The binder covers a patch of a MutH/Sau3AI family endonuclease from Flavobacteriaceae where helices lie beside β-strands. Leucines, valines and aromatic rings make much of this surface hydrophobic, with charged side chains scattered among them. The binder is a 69-residue miniprotein that meets it with two helices. Nothing here was tested at the bench: the structures and all changes in binding are computed.

The target, which may be a single domain of the enzyme: MIFTIFTNAILGLKLGQKIEEFEKADIQVKTIRLKENNLPKEDISFPTFEYQELIETDWEDSDLKNILESKFFFVFYQFKGESLILRKVKFWNMPHSDILEAKNVWEAMVKTVSNGEIVKEVTEKGVRKTYFPKKTKNRVSHVRPHARNSADTYDLPVADKLTGLTEYTKHCFWLNASYVKDEIYLK

The starting binder: QEDEDERRRSEEIEFMVAFIEEVQRELRNNGGDMSPEDIRLLKRLLQWLARQLRKRGVNVPVSLAFSRQ

Folding the sequences together gives this model.
Amino acid sequence: MIFTIFTNAILGLKLGQKIEEFEKADIQVKTIRLKENNLPKEDISFPTFEYQELIETDWEDSDLKNILESKFFFVFYQFKGESLILRKVKFWNMPHSDILEAKNVWEAMVKTVSNGEIVKEVTEKGVRKTYFPKKTKNRVSHVRPHARNSADTYDLPVADKLTGLTEYTKHCFWLNASYVKDEIYLK
Amino acid sequence: QEDEDERRRSEEIEFMVAFIEEVQRELRNNGGDMSPEDIRLLKRLLQWLARQLRKRGVNVPVSLAFSRQ
């Protein structure tokens, strides 16, 4: 788990046992590395979704809803020069209104995949621009790749209308770094 | 090799002490807004950390870990 990354092998095994109690209580443990300006270095990723499963599952039964409704335990570190300093730990539950904002992202993604409308255009340089929900359009969440390489794909339930592709690079939902800073760390 | 082991041991102790301090701060500052379950889980974590420190010869006072509800 992410929590054990910051301990040596022996301590990590013992903390891992304690973290199992959190996991049995359905607590999502997240370790965040903050830049000196308090912005997390990265957005928070969730597990990848299968495109077929995404469109076959109602929101009420979705992995995303289940994860977001879980209690979180955040461990915040901050870079100070070359060092990471432990700054804050806290339990946190996502406000219902923010879960609904993330639901909007999920619904947009379902619609995009169901309609086979993944690729919006291919630029002159060959860059694929997608209809996938972008970070700039939602305060809480967005969709972007989470794959080992370009061949790391899931099958598409509907071939992409523009390109004819029948599979696409693995993606997941992310929590925006700015949301984590503003609504979790600073609050 | 012995110097490396001692450095590692010292770093583990510093980490656990800092982690206890942050959990205690969270309980003091936000405990009133936590559920009884959350408070219990944090107290159990504090108890575990204190035991790990005692196994290493370090005694950190962790009042909330030893208090009754």

At the start, F19 on the binder's first helix rests against the target's strand residues V75, L86 and V89. On the second helix, L41, L45 and W48 cover the target's helical face around L15, K18 and F22, while binder D38 forms a salt bridge with target K71. All mutations are in the binder, and each mutant is compared with the reference, the best design up to that point.

With R8→E and E14→A in the first helix, predicted binding is stronger. Neither original residue has a steady contact with the target, and afterwards E8 only grazes target F3 while A14 remains free. The clearer changes lie elsewhere: binder R40 gains a salt bridge to target E21, binder R44 no longer sits near the like-charged target K18, and binder F15 and L45 reach target N8 and I19. A small adjustment of fit may be responsible, though neither mutation can be credited alone. This mutant becomes the reference.

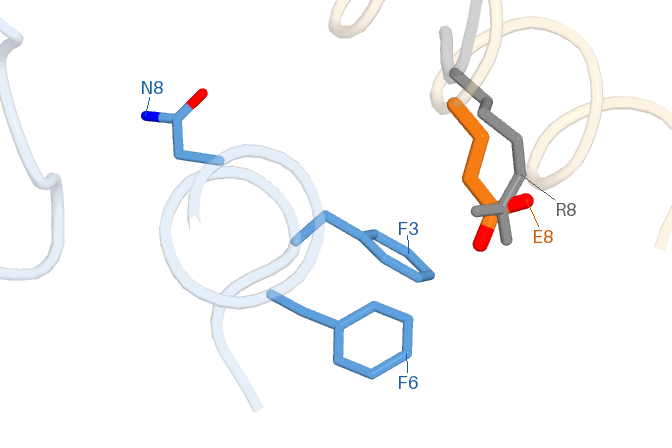
R8→E beside target F3, F6 and N8, with the old side chain gray, the new one orange and target residues blue. These views use one predicted model apiece and draw its polar contacts as dashes; only those that persist from model to model count as bonds in the text.

N29→E leaves predicted binding about the same. This first-helix position has no lasting contact with the target as either an amide or an acid. Binder R40 loses its bridge to target E21, and binder F15 its contact with target N8, which suggests that neither is essential. The reference is unchanged.

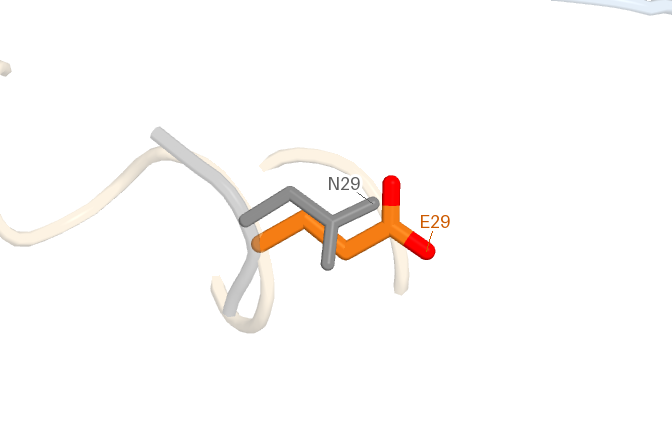
N29→E, with no target residue near enough to be drawn.

E22→A strengthens predicted binding. The glutamate lies against target L86 and R87, whereas the alanine sits against L86 and V89, and binder R25 gains a hydrogen bond to the backbone of target R87. A methyl group probably suits these hydrophobic strand residues better than a carboxylate, which is costly to shield from water. The mutation is carried forward.

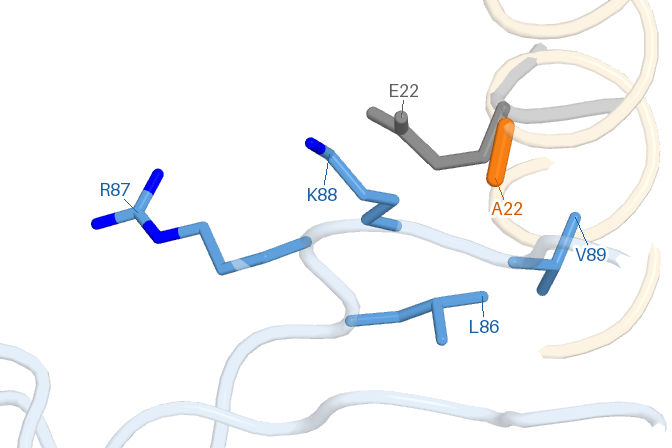
E22→A and target L86, R87, K88 and V89.

Predicted binding is weaker with E12→A. The glutamate only brushes target L11, and the alanine brushes N8 and L11, so the local contacts explain little. The binder as a whole shifts, however: R40 loses its bridge to target E21, L45 leaves target F73, and R44 again approaches target K18. The cost may come from this displacement. E12 stays.

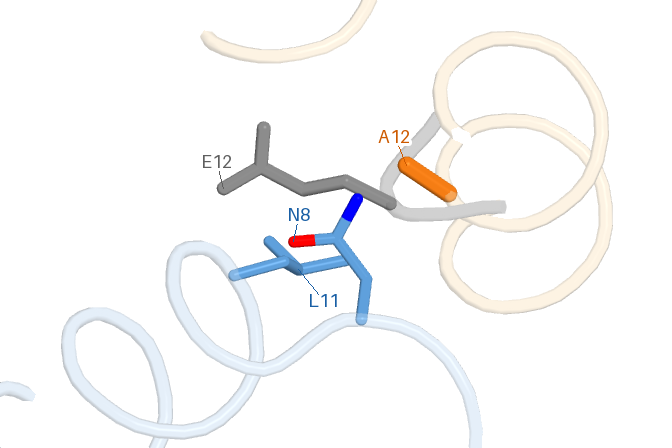
E12→A next to target N8 and L11.

L41→Y, in the second helix, weakens predicted binding. The leucine fits against target E21, F22 and F91. The tyrosine keeps F91 but trades the others for target I19, E23 and I27, and the neighboring bridge from binder R40 to target E21 disappears. A longer, rigid side chain with a polar tip seems to fit less well than leucine, which is retained.

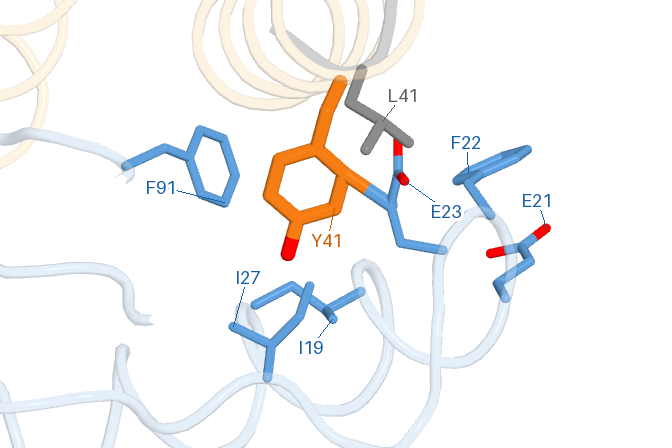
L41→Y among target I19, E21, F22, E23, I27 and F91.

The mutant combining E11→D, A22→L and D38→Q has weaker predicted binding. Position 11 merely exchanges a light touch on target T7 for one on F6. L22 reaches target L86, R87 and K88 but gives up V89, and Q38 stays against target F91 without the charge needed for the salt bridge to K71. The binder shifts, separating its F19 from target V75, its V23 from target V89 and its R25 from the target backbone. Crowding at position 22 and the lost bridge are both plausible causes, and none of the three mutations is kept.

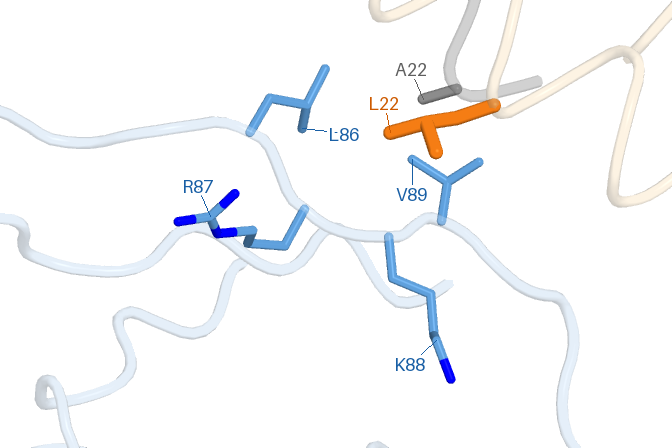
A22→L alongside target L86, R87, K88 and V89.

When F19→S is paired with R44→K, predicted binding is far weaker. The phenylalanine spans the target's helix and strands, touching L15, F73, V75, L86 and V89, while the serine scarcely reaches L15 and L86. At position 44, the arginine's salt bridge to target E21 dwindles to a glancing contact from lysine. Leaving a hydrophobic hollow unfilled is the likelier explanation, although the two effects are not separated here. The reference stands.

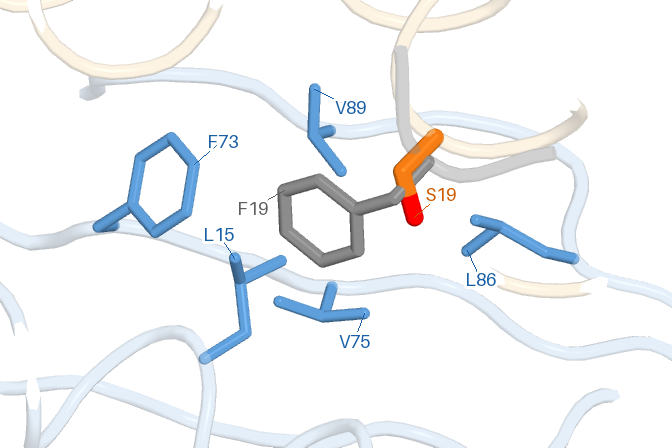
F19→S with target L15, F73, V75, L86 and V89.

V23→E gives weaker predicted binding. The valine rests on target V89, but the glutamate finds no steady partner, and the binder adopts a different pose. As at position 22, a carboxylate appears poorly suited to this nonpolar stretch of strand. The valine is kept.

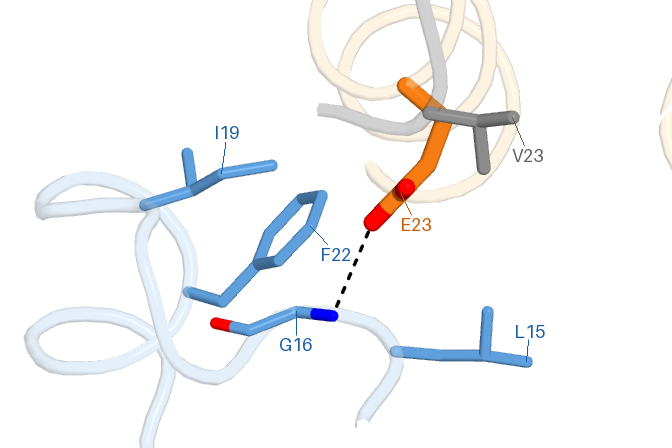
V23→E near target L15, G16, I19 and F22, with the old binder laid onto the new pose.

Predicted binding is essentially unchanged by F19→M. Methionine preserves the contacts with target L15, L86 and V89, though not those with F73 and V75. Taken with the serine mutant, this suggests that the site needs hydrophobic bulk more than it needs an aromatic ring. The reference keeps its phenylalanine.

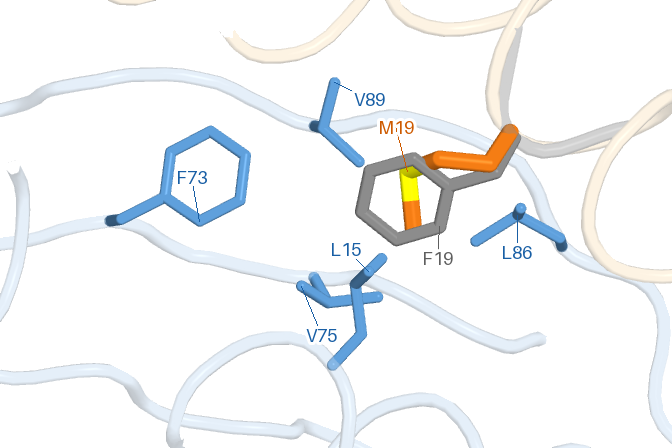
F19→M with target L15, F73, V75, L86 and V89.

E11→D on its own makes no appreciable difference to predicted binding. A faint contact with target T7 gives way to a hydrogen bond with target T4, which may be worth little where water competes for the same groups. The result also points to A22→L, D38→Q or both as the trouble in the earlier triple mutant. E11 remains.

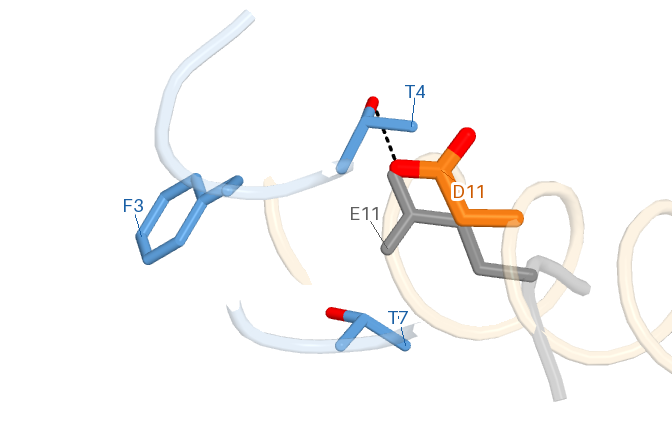
E11→D beside target F3, T4 and T7.

With E4→Y and E8→W, near the start of the first helix, predicted binding holds level. Neither glutamate has a steady contact in the reference, nor does the new tyrosine. The tryptophan lies against target T7 and I10, and binder E11 gains a hydrogen bond to T7. Extra contact at this edge apparently brings no net benefit, and the mutations are not adopted.

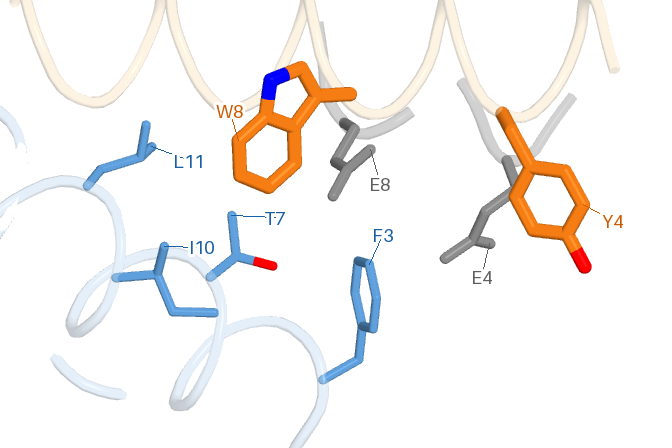
E8→W and E4→Y, with target F3, T7, I10 and L11.

E8→R together with E26→D makes predicted binding far weaker. In the reference, E8 is free and E26 lies against target K90. The mutant cannot be placed reliably on the target, so its contacts are unknown. Because the starting binder docks with arginine at position 8, suspicion falls mainly on the shortened side chain at 26. Both mutations are discarded.

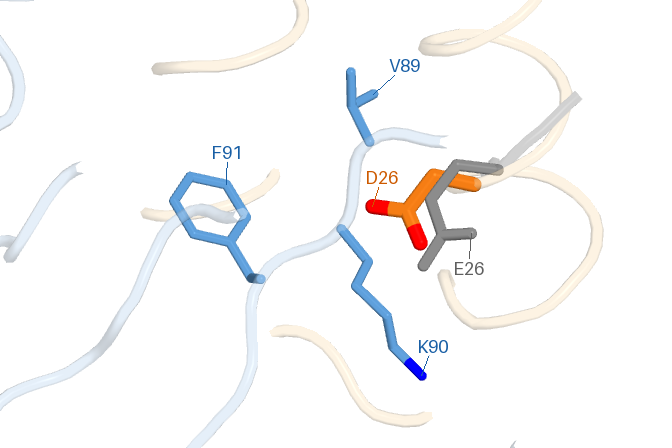
E26→D with target V89, K90 and F91.

For E26→V alone, predicted binding is again far weaker, and no trustworthy pose emerges. Position 26 is therefore sensitive in its own right. Glutamate offers reach and a negative charge beside target K90, and it favors a helix more than either aspartate or valine does. Any of these properties could matter, since one modest contact hardly explains so large a loss. E26 stays.

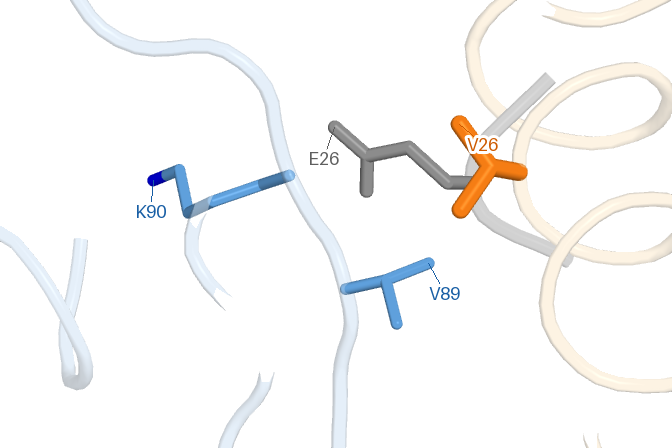
E26→V with target V89 and K90.

L42→S results in stronger predicted binding. The leucine lies against target F73 and F91, whereas the serine only skims F91. Meanwhile binder E37 comes against target K71 and forms a salt bridge, and binder L41 reaches target I27. Removing bulk may let the second helix settle more favorably, outweighing the lost hydrophobic contact. This mutant is the new reference.

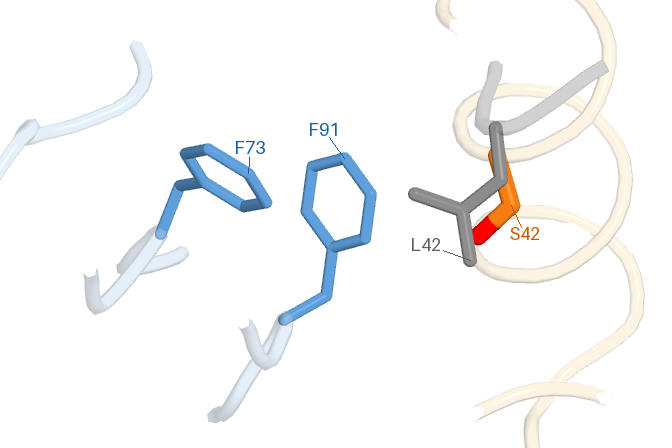
L42→S next to target F73 and F91.

Combining F15→Q, R44→V and R68→K makes predicted binding stronger. The phenylalanine touches target L11, L15 and Y77, of which the glutamine keeps only L11. V44 replaces the salt bridge to target E21 with simple side-chain contact, and position 68, in a loop, stays clear of the target. Binder E37 also loses its bridge to target K71. These mostly diminished contacts do not account for the gain, which cannot be assigned to any one mutation. All three are kept.

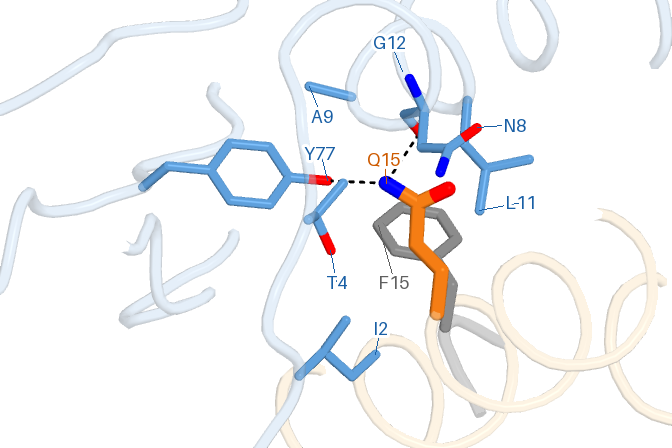
F15→Q among target I2, T4, N8, A9, L11, G12 and Y77.

This is the best design overall, with a confidently modelled interface and far stronger predicted binding than the start. It carries R8→E, E14→A, F15→Q, E22→A, L42→S, R44→V and R68→K.

Its sequence: QEDEDERERSEEIAQMVAFIEAVQRELRNNGGDMSPEDIRLSKVLLQWLARQLRKRGVNVPVSLAFSKQ

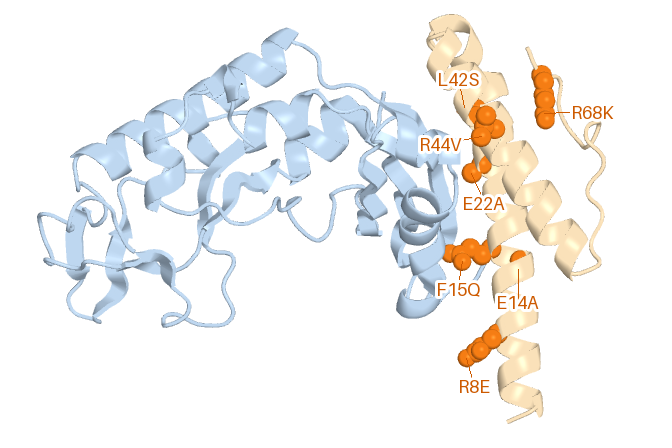
The final complex, with the target pale blue, the binder pale orange and side chains that differ from the start as orange spheres.

The predictions favor a binder with a large hydrophobic residue at position 19, phenylalanine or methionine, filling the space between target L15, L86 and V89. Beside it, the strands are best met by small nonpolar side chains, alanine at 22 and valine at 23, with binder R25 bonding to the backbone of target R87. On the second helix, leucine is preferred at 41, against target F22 and F91, and a small serine at 42. Binder L45 and W48, never varied, cover the target's helical face, and D38 pairs with target K71. Glutamate is worth keeping at 12 and especially at 26, although neither is among the final design's main contacts.

The predictions argue against acids at 22 and 23, tyrosine at 41 and shorter replacements at 26. On the evidence of combined mutations, they also discourage a small polar residue at 19 and a bulky one at 22. Added contacts at the rim bring little, and salt bridges to target E21 appear dispensable: the fit over the hydrophobic center seems to matter more than the number of residues touched.